# Tuning a nanobody against an ArsR family regulator

The surface this nanobody covers is mostly helical, a patch of leucine, alanine and cysteine side chains bordered by acidic residues and arginines. It belongs to a DNA-binding transcriptional regulator of the ArsR family from Alphaproteobacteria, and the sequence used may be a single domain of that protein.

Target sequence: MAERLSCETANLQARIDEASAFLKKLSNPDRLLICCALCDGERSVRELEDLLGIRQPGLSQQLAELREAGLVSARKAGKQVFYQLADPRVSRFISTMHDLFCS

Starting nanobody: QWQLVESGGGLVQAGGSLRLSCTASGFTIGDYDTGWYRQTAGNEREWVAFIILKWLARYADSVKGRFTISRDNAKNTVYLQMNSLKPEDTAVYYCAASPKGRGGLSWGQGTPVTVSS

Predicted starting complex, target first:
């Protein structure tokens, strides 16, 4: 019985390149932590500093890396800037990491 | 309505251990990011350890390998197990919780820890 292989299997190289780029961005510990902190909803830059203990300007640099990669997005609300996850794969990835590494 | 109450501080000899507790009332501690800061006289509060996303523990470099943060949801309590204590760990320890999207941290009253040489 042949299990129905999708055309996605035939396009595996393009998917590998995309997955590799995604993993490269999330392999940095600070970027991974920022994404974890955003899994439950948006947070301001100040909230991220308070939670993560990441000092400026490093926090802003990592947020810029994530934004440029399309993994997070920013919105302004008055004097504050709020970040949220922009790629639905990030929260699924983090949930999977939790399942694999936590007991 | 939100309250955080620290306990477990005291005087301990260098090399010793101490377990701090922080019990929440008015909210479920497991629904929020929670952790510990500490403060020495004349200085700003220093980030020590936090639990993020209900499971991810993060520590300041100065305490890694010696301190462990944990949570007991049934008791609505977060703990800081402090081992191999040094005189430089002497501070008032504050429990903190992040009320998502509201800015700032909610703080306890603090529990003093003194590590004698």
């Amino acid at each position: 019985m042949a299990e129905r292989l999708s055309c996605e299997t035939a396009n595996l190289q393009a998917r590998i390149d995309e997955a590799s780029a995604f993993l490269k961005k999330l392999s940095n510990p600070d970027r991974l932590l920022i994404c974890c902190a955003l899994c439950d909803g948006e947070r301001s830059v100040r909230e991220l500093e308070d939670l993560l203990g990441i000092r400026q300007p490093g926090l802003s640099q990592q947020l810029a890396e994530l934004r440029e990669a399309g993994l997070v997005s920013a919105r302004k609300a008055g004097k504050q800037v709020f970040y949220q996850l922009a790629d639905p794969r990030v929260s699924r990835f983090i949930s999977t990491m939790h399942d694999l590494f936590c007991s | 309505q939100w309250q955080l109450v620290e306990s477990g501080g005291g005087l301990v000899q260098a090399g010793g251990s101490l377990r701090l507790s922080c019990t929440a009332s008015g909210f479920t501690i497991g629904d929020y990011d929670t952790g510990w800061y500490r403060q020495t006289a004349g200085n700003e509060r220093e980030w020590v350890a936090f639990i993020i996303l209900k499971w991810l523990a993060r520590y300041a470099d100065s305490v890694k390998g010696r301190f462990t943060i944990s949570r007991d949801n049934a008791k609505n309590t977060v703990y800081l197990q402090m081992n191999s204590l040094k005189p430089e760990d002497t501070a008032v320890y504050y429990c903190a919780a992040s009320p998502k999207g509201r800015g700032g941290l909610s703080w306890g009253q603090g529990t003093p820890v003194t590590v004698s040489s």

All structures and binding effects here are computed, and only experiments could confirm them.

At the start, binder residues D33, W47 and F50 gather around target L51. CDR2 extends across target L33, C36 and A37 to H98, while CDR3 meets the acidic target residues D40, E47 and D50. Each design is made from, and compared with, the best so far, called the template.

1. W55E+G103N is predicted to diminish binding. In the template, binder W55 rests against target H98 and C102, and the backbone of binder G103 hydrogen-bonds to target E47. The variant cannot be placed reliably on the target. Losing the aromatic ring or losing glycine's flexibility could each be responsible.

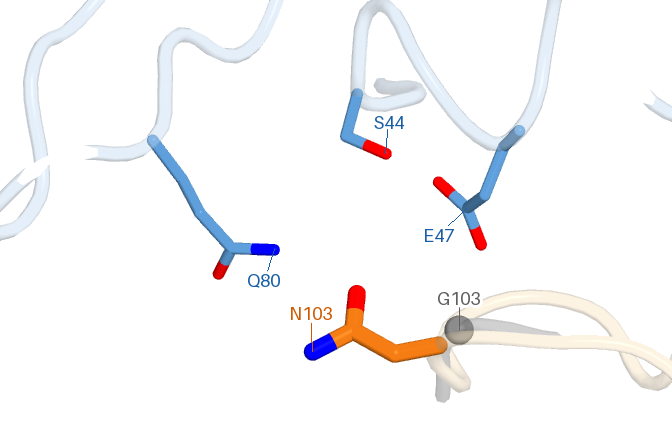
G103N near target S44, E47 and Q80, with the old side chain in gray, the new one in orange and target residues in blue. In every panel, a dashed line is a polar contact in that particular model; some don't hold up in repeat predictions, and the text doesn't count them.

2. K100P makes the nanobody less likely to bind, by the model. This CDR3 lysine forms a salt bridge with target D40 and a hydrogen bond to its backbone, although it also lies near the like charge of target R43. No dependable complex emerges with proline, which lacks the charge and may also constrain the loop.

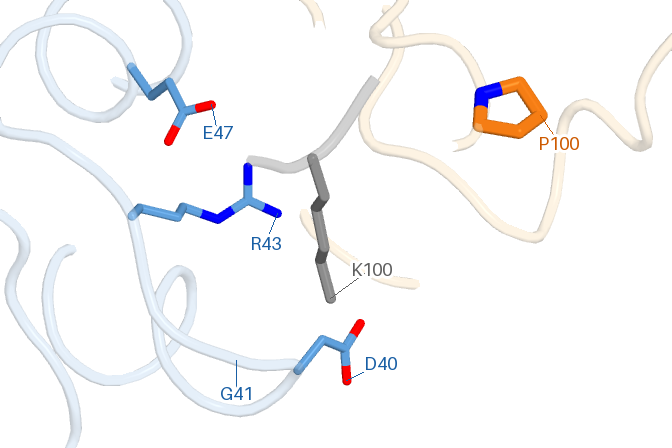
K100P laid onto the template's pose, beside target D40, G41, R43 and E47.

3. L53F+R58S leaves predicted binding about the same, so the template stays. In CDR2, phenylalanine keeps leucine's contacts with target C36 and C39 and also reaches I94. Serine still touches target L33 but gives up arginine's salt bridge to D30 and its hydrogen bond to the L52 backbone. Binder G101 and R102 also lose their backbone bonds to target E47. Gains and losses may cancel, or each may matter little.

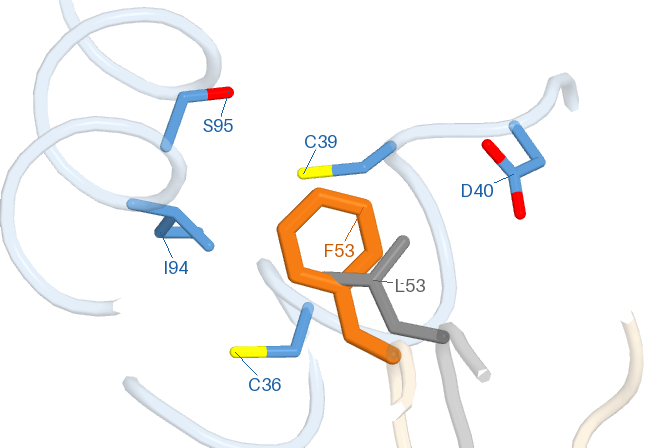
L53F among target C36, C39, D40, I94 and S95.

4. With F50H, predicted binding is much weaker. Binder F50, in CDR2, lies against target L51, and the model finds no trustworthy arrangement for the variant. Histidine is smaller and more polar, so it probably makes a poor cover for the leucine's hydrocarbon surface.

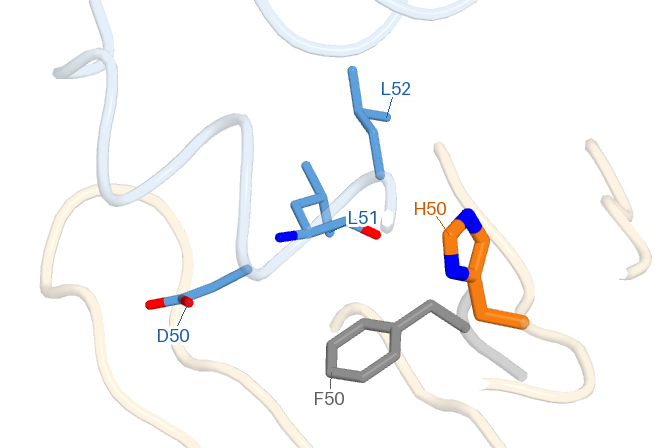
F50H next to target D50, L51 and L52.

5. The predicted effect of G101M+G103L is negative. Both CDR3 glycines offer backbone hydrogen bonds to target E47, and the new contacts are uncertain. Glycine permits turns that other residues resist, so bulky side chains may distort this loop, though the two mutations cannot be judged separately.

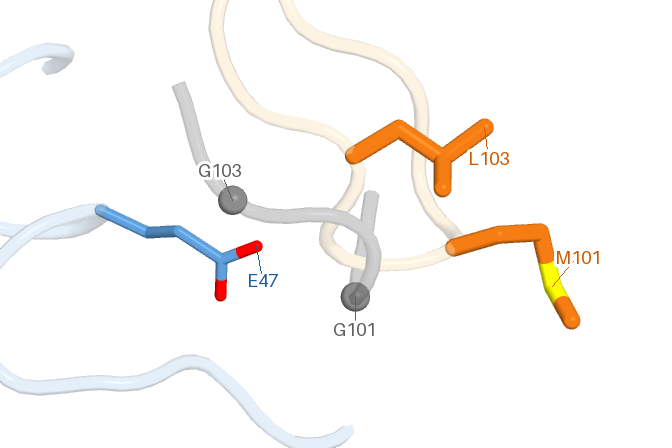
G101M+G103L with target E47.

6. R58Q+S98R is expected to be a much weaker binder. Glutamine cannot reproduce the salt bridge from binder R58 to target D30. In CDR3, the small S98 only grazes target R43 and L51, so an arginine there could crowd the interface and repel R43. With no reliable structure for the variant, the share of each mutation is unknown.

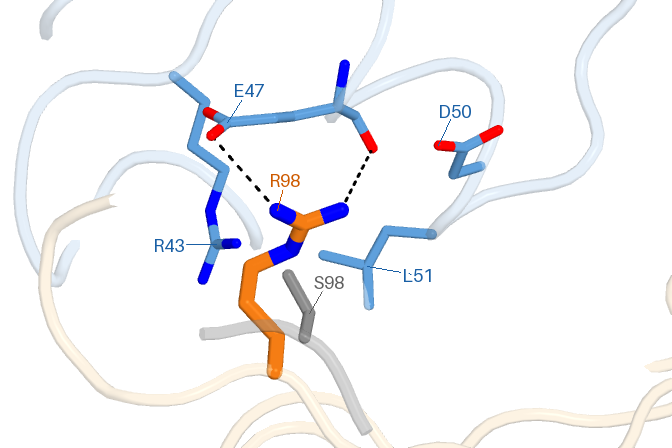
S98R amid target R43, E47, D50 and L51.

7. L105Y is predicted to diminish binding sharply. Binder L105, in CDR3, sits against target D50, whereas the tyrosine variant has no well-defined position on the target. A long, rigid ring may not fit the space that the branched leucine fills.

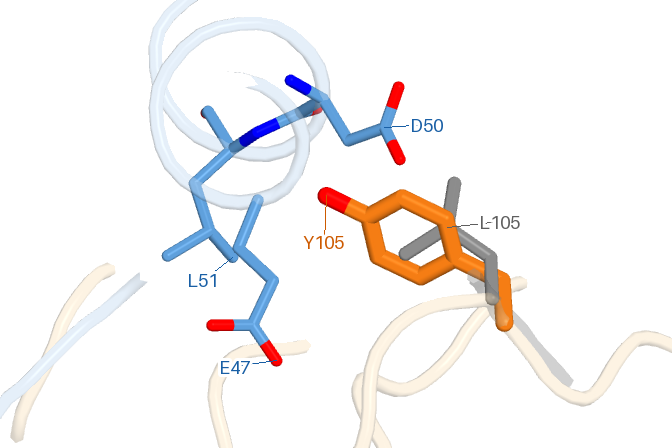
L105Y superimposed on the template's pose, near target E47, D50 and L51.

8. By the model, S98W+L105R is far less likely to bind. It puts the largest side chain where binder S98 just brushes target R43 and L51, and replaces the leucine lying on target D50. Arginine might seem a natural partner for that aspartate, but no convincing complex forms. Poor fit at either position could outweigh any charge attraction.

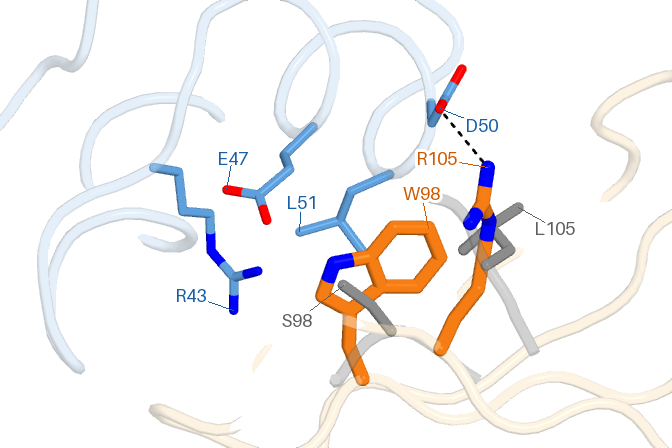
S98W+L105R with target R43, E47, D50 and L51.

9. F50W+L105Y has a strongly negative predicted effect. It enlarges the binder side chains that contact target L51 and D50, and leaves the binding geometry unresolved. Since L105Y alone already carries a large penalty, this design says little about tryptophan at position 50.

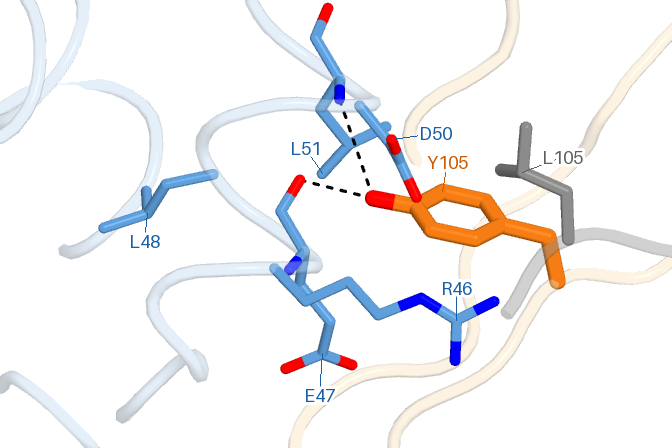
L105Y beside target R46, E47, L48, D50 and L51.

10. Predicted binding is weaker with W55R. The CDR2 tryptophan lays a broad ring against target H98 and C102, and the arginine variant cannot be positioned with confidence. Designs with either charge at this position have now lost ground, which suggests that the site prefers aromatic packing.

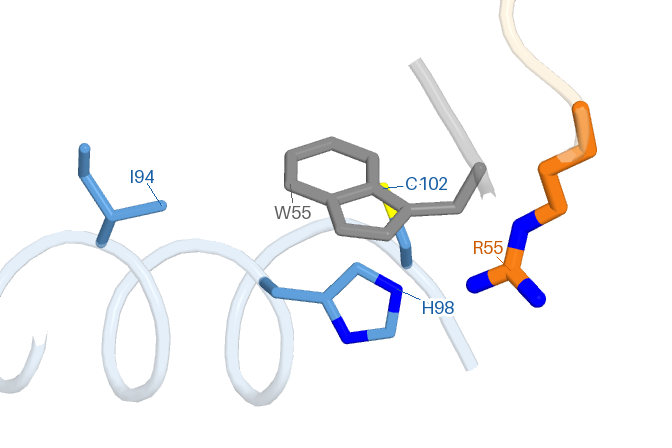
W55R near target I94, H98 and C102.

11. I29D+L53N is predicted to boost binding and becomes the template. Binder L53 touches target C36 and C39, whereas asparagine hydrogen-bonds to the C36 backbone and to target R43 while resting on D40. Elsewhere, binder I52 gains contact with target L51, and binder R102 and G103 lose their backbone bonds to target E47. Position 29, in CDR1, has no lasting target contact before or after. An amide suited to this polar rim is the likeliest explanation, but an indirect contribution from I29D remains possible.

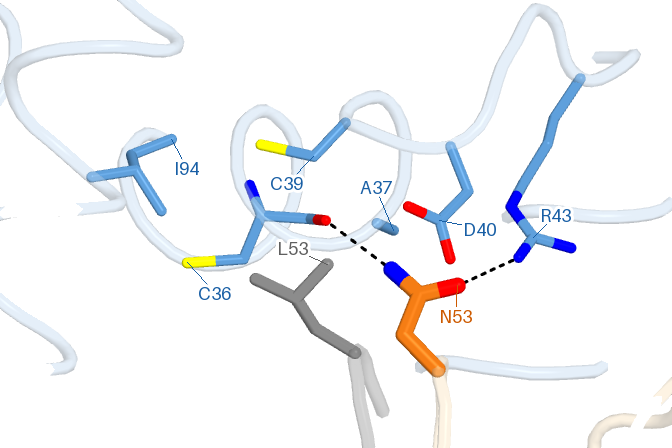
L53N surrounded by target C36, A37, C39, D40, R43 and I94.

12. R58N gives what is expected to be a stronger binder, and it is carried forward. Asparagine preserves the contact with target L33 and the hydrogen bond to the target L52 backbone, but drops the salt bridge to D30. The contacts alone do not explain the gain. Perhaps a shorter side chain does similar work with less flexibility to give up on binding.

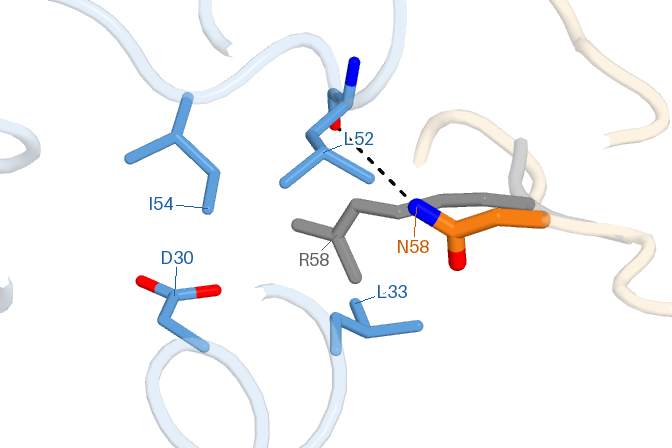
R58N with target D30, L33, L52 and I54.

13. The predicted effect of S98L is neutral, and the template is unchanged. Serine only skims target E47 and L51, while leucine settles against both. There appears to be room for a medium hydrophobic side chain, but filling it brings no clear benefit by itself.

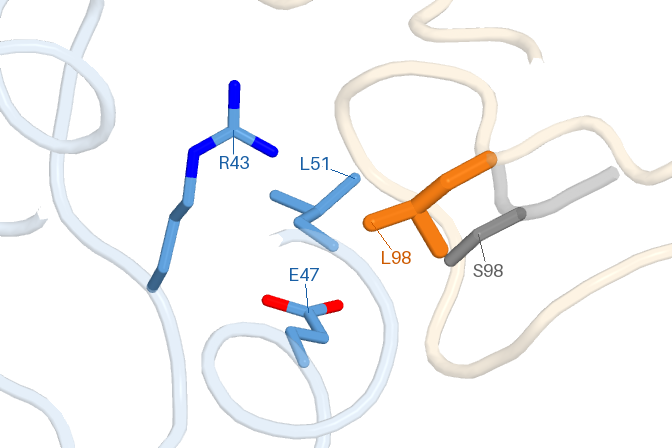
S98L beside target R43, E47 and L51.

14. I52F is about as likely to bind as the template, by the model, and is not kept. The CDR2 ring retains isoleucine's contacts with target A37 and L51 and adds L33 and L52. Binder S98 and G104 gain hydrogen bonds to target D50, but binder Y37 loses its bond to that residue's backbone, and binder W55 loses touch with target C102. The larger side chain seems to trade some contacts for others.

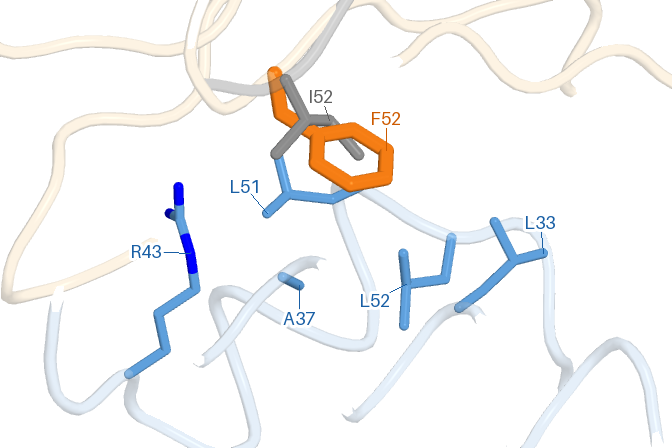
I52F among target L33, A37, R43, L51 and L52.

15. With S98L+G104R, predicted binding is stronger, and both mutations enter the template. Binder L98 again lies against target E47 and L51, while binder N58 loses its hydrogen bond to the target L52 backbone. G104 in CDR3 has only a glancing contact with target R46 and D50, and its arginine replacement has no steady partner. Because S98L alone is neutral, the gain appears to need G104R, alone or together with the leucine. Attraction to the acidic surface or a change in loop shape is plausible, but the contacts establish neither.

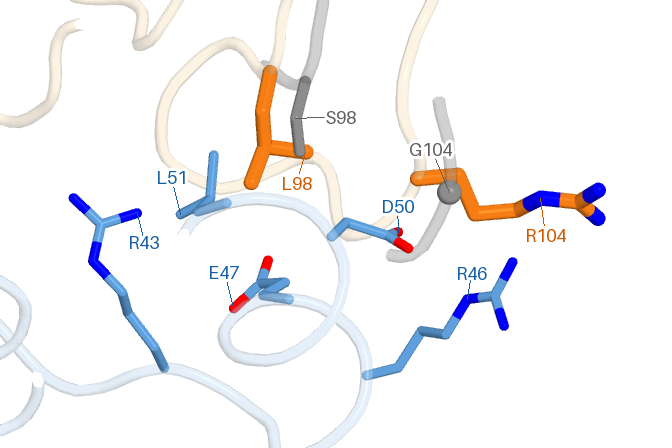
S98L+G104R with target R43, R46, E47, D50 and L51.

16. P99L makes no appreciable difference to predicted binding, so the template keeps its proline. Neither residue holds a contact with the target, and CDR3 apparently does not rely on proline's rigidity here.

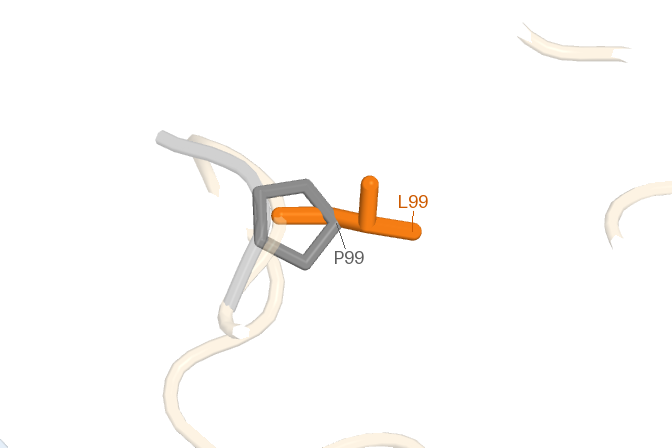
P99L, with no target residue close enough to be drawn.

17. L98P is expected to be a far weaker binder and is set aside. Proline still touches target L51 but loses leucine's contact with target E47, and binder D33 now lies near the like charge of E47. Serine also makes little contact here yet is tolerated, so backbone strain and the new repulsion are likelier causes than lost packing alone.

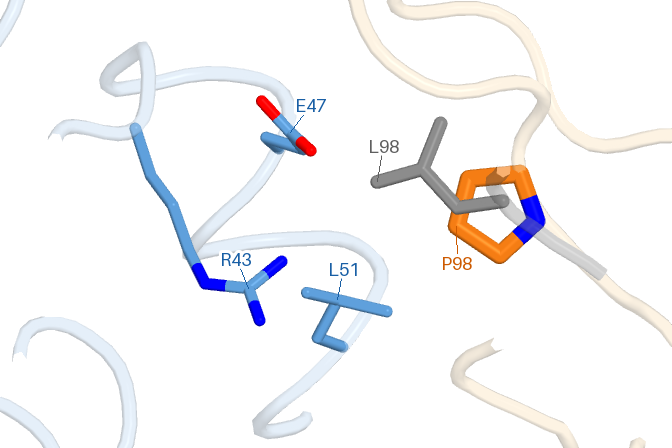
L98P near target R43, E47 and L51.

The best overall is design 15, which carries I29D+L53N+R58N+S98L+G104R. It is predicted to bind much more strongly than the starting nanobody, and its interface is modelled with confidence.

Final nanobody: QWQLVESGGGLVQAGGSLRLSCTASGFTDGDYDTGWYRQTAGNEREWVAFIINKWLANYADSVKGRFTISRDNAKNTVYLQMNSLKPEDTAVYYCAALPKGRGRLSWGQGTPVTVSS

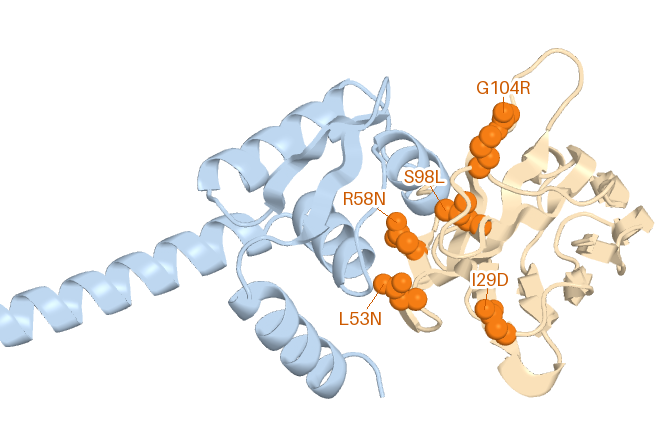
The whole final complex, with the target in pale blue, the binder in pale orange and the side chains that differ from the start as orange spheres.

Against this target, the predictions favor a hydrophobic cover over target L51 and its neighbors, supplied by binder W47, F50 and I52. Binder L56 continues that cover across target L33 and C36, and aromatic W55 extends it to target I94, H98 and C102. Around the rim, binder D33 pairs with target R43, and binder Y37 hydrogen-bonds to the target D50 backbone. Short amides are favored in CDR2, with N53 bridging target C36 and R43 (tested only alongside I29D) and N58 lying on target L33.

In CDR3, the favored pattern is leucine at 105 against target D50, glycines at 101 and 103 near target E47, and leucine at 98 together with arginine at 104. The predictions argue against histidine at binder position 50, a charge at 55, tyrosine at 105 and proline at 98 or 100. Arginine and tryptophan at 98 are also suspect, though each appears only with a second mutation. Extra contact from a larger side chain is not enough on its own to improve predicted binding.